The target was a BrnT family toxin from Cyanophyceae: MSYLNNVTFFDSVTVFADPYLLIADDTKHSQTEKREQAIGEAESGKILVVVFTRRANSIRIISARPANKKERKLYAQRTTK

The starting design was an 88-residue minibinder: EPNYEMKGDPDKMSPEDLLLDMAWLILEFLKARKEGNKREMRRVRRAFIKKSRKNIKALRKARKDDPESYRGAQRLRRRFIKIVRQRQ

Co-folded model of the target and the binder:
Amino acid sequence: MSYLNNVTFFDSVTVFADPYLLIADDTKHSQTEKREQAIGEAESGKILVVVFTRRANSIRIISARPANKKERKLYAQRTTK
Amino acid sequence: EPNYEMKGDPDKMSPEDLLLDMAWLILEFLKARKEGNKREMRRVRRAFIKKSRKNIKALRKARKDDPESYRGAQRLRRRFIKIVRQRQ
């Protein structure tokens, strides 16, 4: 499991607890494994991008990092009133 | 139809896998809701309730060594409750 900028597994998995979660296909996927990315607010309050894949009866987190400025703006559009 | 039954003994599963099981079911519920598949939504809701109780019980036993995983599971459960209460 890959982490950047002190992003932990705990913070990464709590992204899926965000009611405003964004899910998109990850264009860097391999031929043998479809990858997706989740953009959301972790328990720490950080907006993270979590790359994951779906398995038969689970998910696997491949990597996680803080969202950049453009990604935070995209995320903020979903949380406006 | 995905098999939502427990795959093994939660007391023998890693904290990471216990949390990922719950996160997976949240994603499956959101997929079923996007598809308008109310039967699947009910199946996933039922499975999440059963799995979260067992997984949180297992994490509670280990919380002195890993309190963050226990808190993460409670947050995932709270998220699911909010999702279920949202209108479609």

The site combined a hydrophobic helical face of the target (F9, F10, V13, F16, A17) with strand residues F52, I59 and I61, bordered by charged E43 and R54. Binder helix 1 covered it with L19, L20, A23, W24 and L27, while helix 3 contributed E68, R75, L76 and R79. All structures and binding outcomes described here were predicted, not measured.

The model indicated that L19Q + L20P + A23V greatly weakened the interface. Originally, binder L19 touched target F9 and V13, L20 lay against F9, I59 and I61, and A23 met F16. The candidate could not be placed reliably. Proline probably disrupted helix 1, although its effect was not isolated.

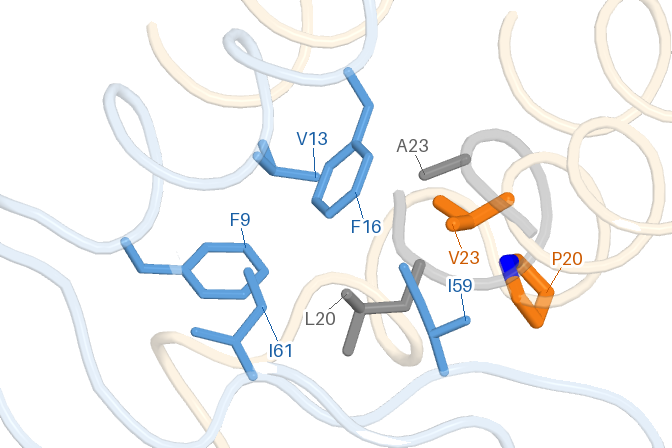
L20P and A23V overlaid on the earlier pose near target F9, V13, F16, I59 and I61, with old side chains gray, new ones orange and target residues blue. The close-ups each come from a single predicted structure, whose polar contacts are dashed; the text goes by what most predictions agree on, which may be fewer bonds.

Engineered into the starting design, E16V + L20W sharply loosened predicted binding. Both original residues had contacted target F9, and no dependable pose remained. Tryptophan may have been too bulky for the space beside target I59 and I61.

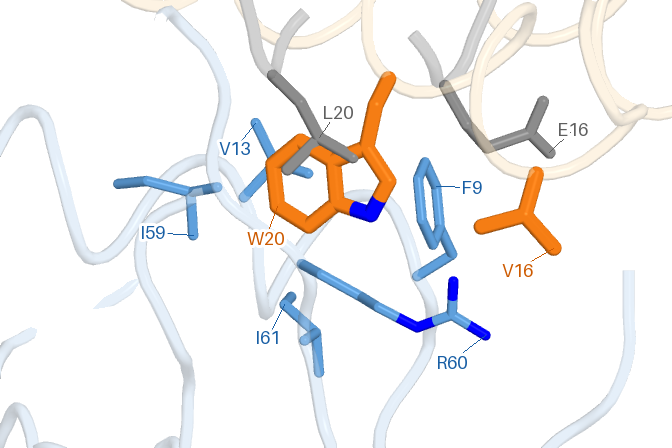
L20W and E16V with target F9, V13, I59, R60 and I61.

For E68I + R71L, computed binding was on par with the running best, and the pair was not kept. Isoleucine rested on target F10 as glutamate had, while binder position 71 still only grazed that ring. Extra hydrophobicity here brought no evident benefit.

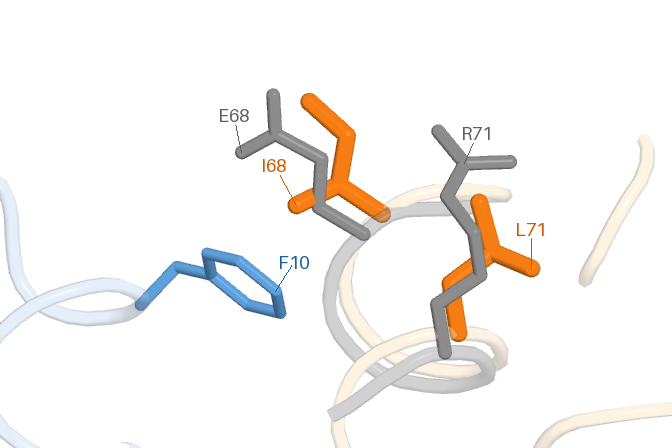
E68I and R71L beside target F10.

When L20Y + R79Y was modeled, the complex was strongly destabilized. Binder Y20 kept leucine's partners, reached target R60 and hydrogen-bonded to the I61 backbone. Y79 exchanged arginine's hydrogen bonds to the target backbone at A17 and D18 for one at T14. Binder A23 lost target F16, and R75 lost its salt bridge to target E43, suggesting that the rings were accommodated at the expense of other contacts.

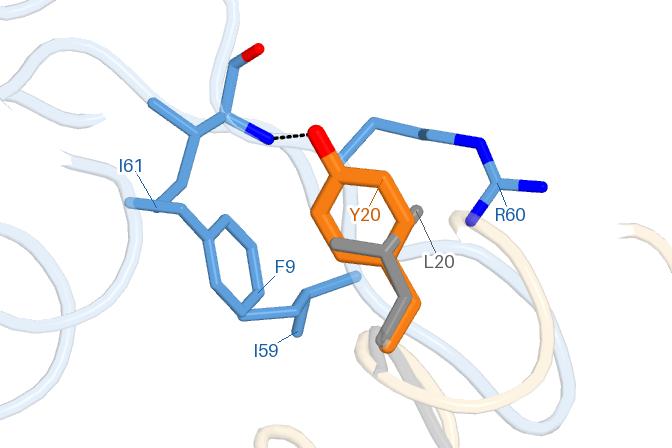
L20Y with target F9, I59, R60 and I61, the old binder overlaid on the new pose.

According to the model, L19V + W24Y + L76P left the interface far weaker. Binder L19 had covered target F9 and V13, W24 had lain along N57 to I59, and L76 had met F16 and A17. No credible pose emerged. A proline within helix 3 was a plausible cause, since it lacks the amide hydrogen that helical bonding requires.

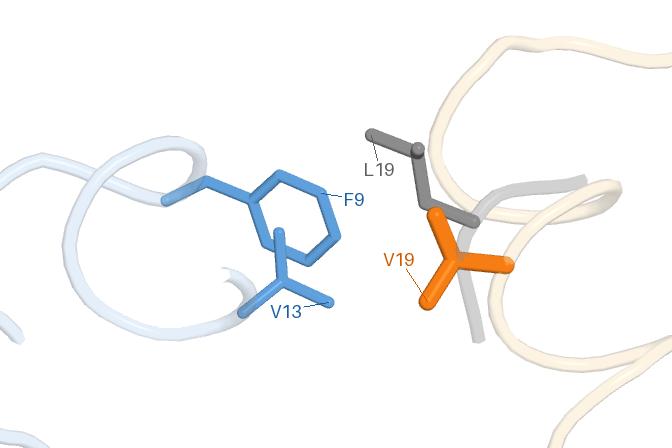
L19V overlaid on the earlier pose near target F9 and V13.

Introducing E16R + W24Y + G72V tightened predicted binding greatly, and this candidate became the running best. Binder R16 retained target F9, and Y24 retained N57, S58 and I59. V72 settled against target F10, which glycine had scarcely reached. Binder L19 moved from target F9 and V13 to F10, while I26 gained A17 and L27 gained I23. Fuller burial of F10 may have helped, but no single substitution could be credited.

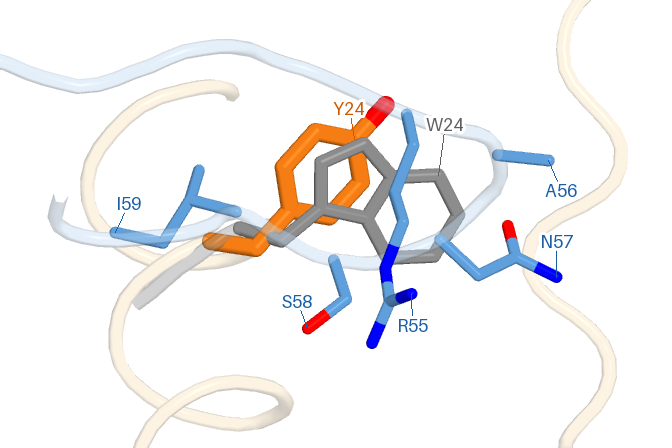
W24Y alongside target R55, A56, N57, S58 and I59.

The D17P + L19I candidate was predicted to bind more weakly than the new running best. Neither residue at binder position 17 held a stable target contact, while position 19 switched from target F10 to V13. The pose shifted, and binder I26 and I83 both lost target A17. Either proline or the β-branched isoleucine could have altered how helix 1 sat.

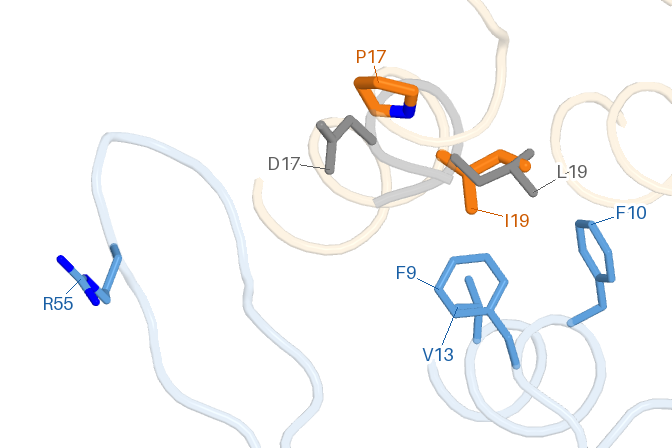
L19I and D17P with target F9, F10, V13 and R55.

Modeling R33M + S69I destabilized the complex. Methionine gave up arginine's marginal contact with target P19, whereas isoleucine made fuller contact with target F10 than serine had. These small changes did not explain the decline.

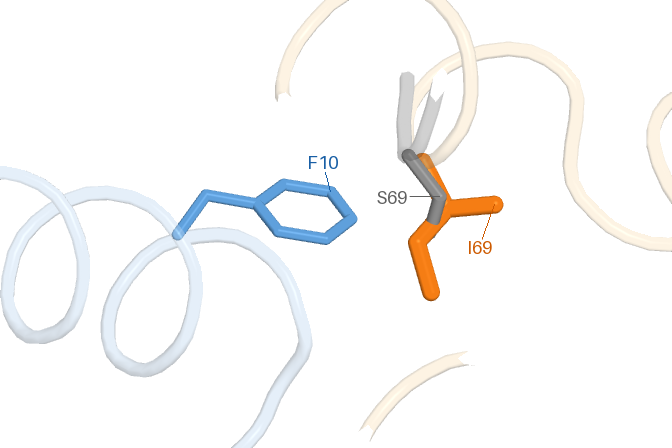
S69I next to target F10.

In the model, R33N + V72T left the interface about as strong as before, and it was not carried forward. Binder position 33 again lost its light touch on target P19. Threonine, similar in shape to valine, stayed against target F10, suggesting that a small branched side chain sufficed. The salt bridge to target E43 from binder R71 gave way to one from R79.

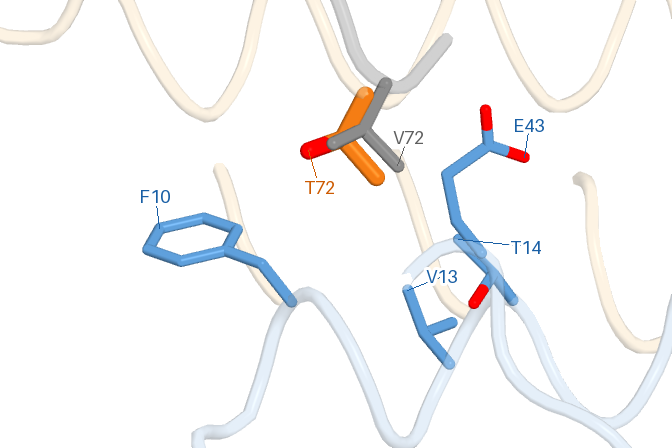
V72T among target F10, V13, T14 and E43.

Built into the running best, R16V + R79I loosened computed binding substantially. V16 still touched target F9, although binder L20 no longer did. I79 contacted target A17 and P19 but could not reproduce arginine's hydrogen bond to the A17 backbone, and binder I83 lost both those residues. Losing this polar anchor and the neighboring packing may have contributed.

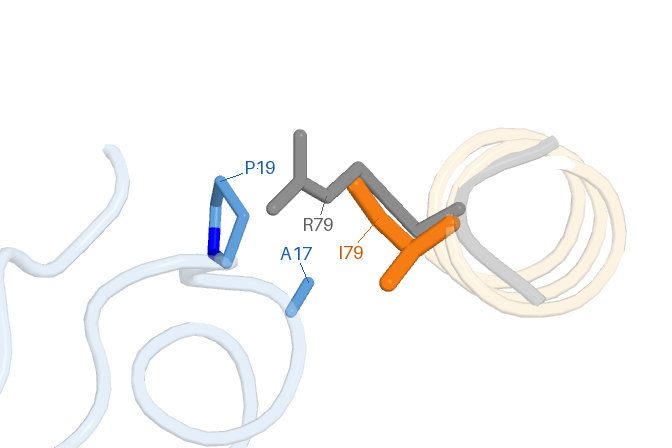
R79I with target A17 and P19, the old binder overlaid on the new pose.

Predicted binding of K31E + K34E was stronger than that of the running best, and both substitutions were carried forward. Binder K31 had only brushed target R54, and K34 had lacked a consistent partner. E31 now formed a salt bridge with R54, and E34 formed one with target R78. Complementing these arginines apparently outweighed the proximity of E31 to negatively charged target E36.

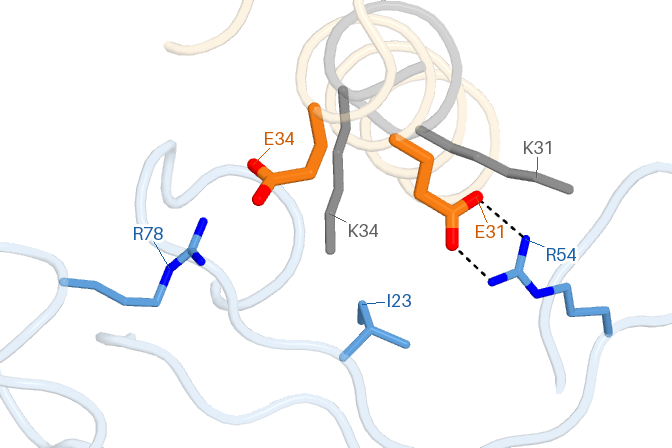
K31E and K34E with target I23, R54 and R78.

With E31D + E34M + Q88A, the modeled complex was less stable. The shorter D31 preserved the salt bridge to target R54, but M34 could not pair with target R78, and binder position 88 remained without a partner. Binder L27 also lost target F16, and L30 lost P19. Both the missing charge pair and the reduced packing could have mattered.

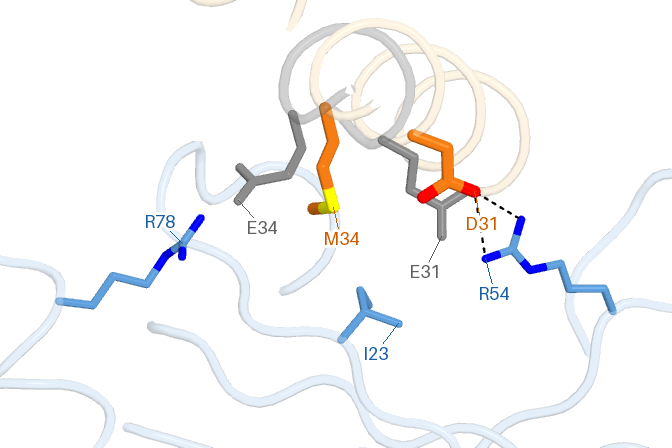
E31D and E34M with target I23, R54 and R78.

The model showed L19R + Y24L + E31R severely weakening the interface. The candidate had no reliable placement, so only the former contacts offered clues. Arginines replaced a leucine on target F10 and a glutamate paired with target R54, probably adding a buried charge and a repulsion. The aromatic ring along target N57 to I59 was also gone.

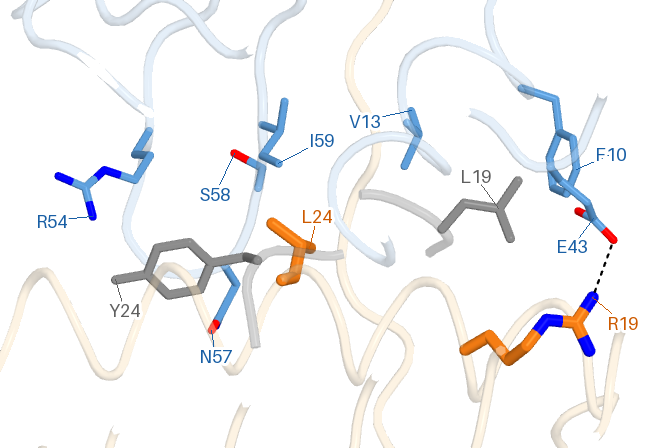
Y24L and L19R with target F10, V13, E43, R54, N57, S58 and I59.

Added to the running best, L19Q + E34K + E68D loosened predicted binding. Binder Q19 and D68 both maintained contact with target F10, but restoring lysine at position 34 removed the salt bridge to target R78. This again suggested that the bridge was useful, although a more polar position 19 may have shared the cost.

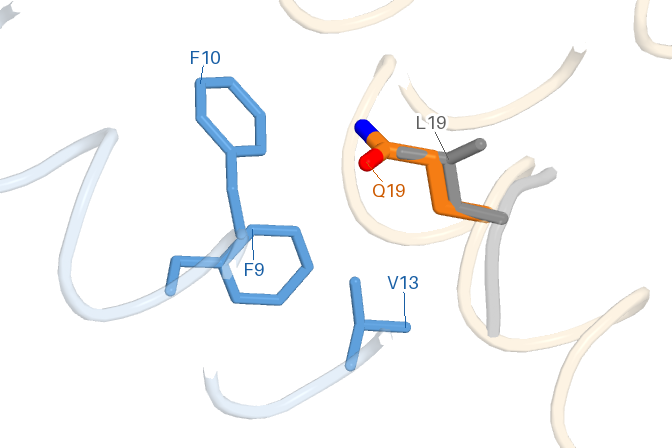
L19Q near target F9, F10 and V13.

The R16K + L20K candidate was expected to bind about as well as the running best, which was retained. K16 stayed on target F9, and K20 kept F9 and I59 while losing I61. The flexible hydrocarbon stem of lysine could apparently stand in for leucine, in a way that broad aromatic rings perhaps could not.

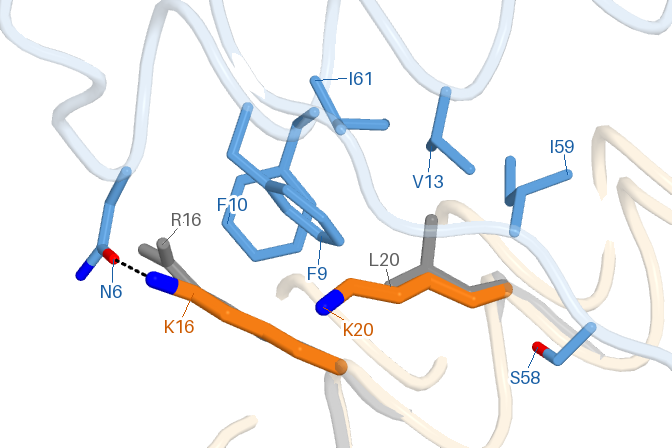
L20K and R16K with target residues including F9, I59 and I61.

When R16K + L19E + E31L was modeled, the complex was markedly destabilized. Binder K16 left target F9, and E19 lost F10. L31 reached target F16 and I59 but forfeited the salt bridge to R54. Since R16K had been tolerated in the preceding candidate, the other two substitutions were the likelier causes.

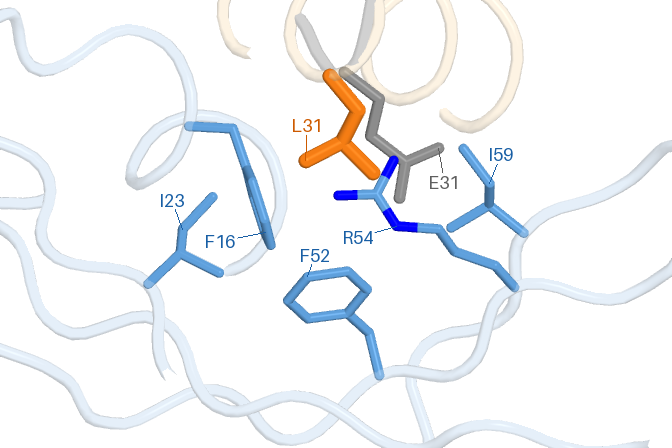
E31L with target F16, I23, F52, R54 and I59, the old binder overlaid on the new pose.

The best design overall, predicted to bind far better than the start, carried E16R + W24Y + K31E + K34E + G72V: EPNYEMKGDPDKMSPRDLLLDMAYLILEFLEAREEGNKREMRRVRRAFIKKSRKNIKALRKARKDDPESYRVAQRLRRRFIKIVRQRQ

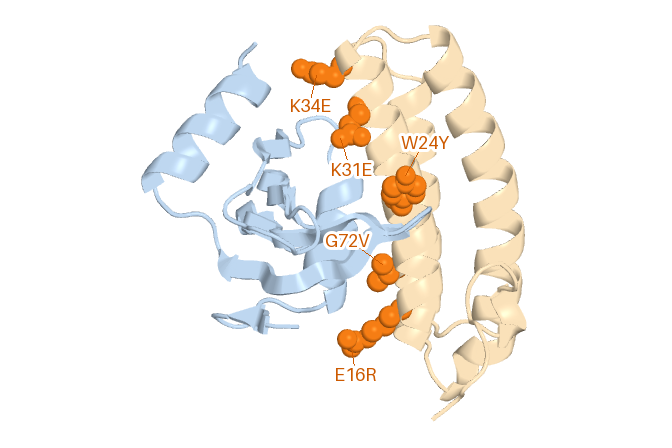
The final complex, with the target pale blue, the binder pale orange and side chains that differ from the start as orange spheres.

Overall, the predictions favored a hydrophobic center with charge-matched edges. On binder helix 1, leucines at 19, 20, 27 and 30, with A23 and I26, covered the target surface around F9, F10, F16, P19 and F52, while an aromatic residue at 24 lay along N57 to I59. A long side chain at 16 met target F9, and glutamates at 31 and 34 paired with target R54 and R78. On helix 3, valine or threonine at 72 suited target F10, R71 and R75 paired with target E43, and R79 bonded to the target backbone at A17 beside binder I83.

The predictions disfavored candidates with helical prolines, bulky aromatics at 20, any tested replacement of L19 or R79, or loss of the acids at 31 and 34. Because substitutions always came in groups, these preferences for individual positions remained inferences.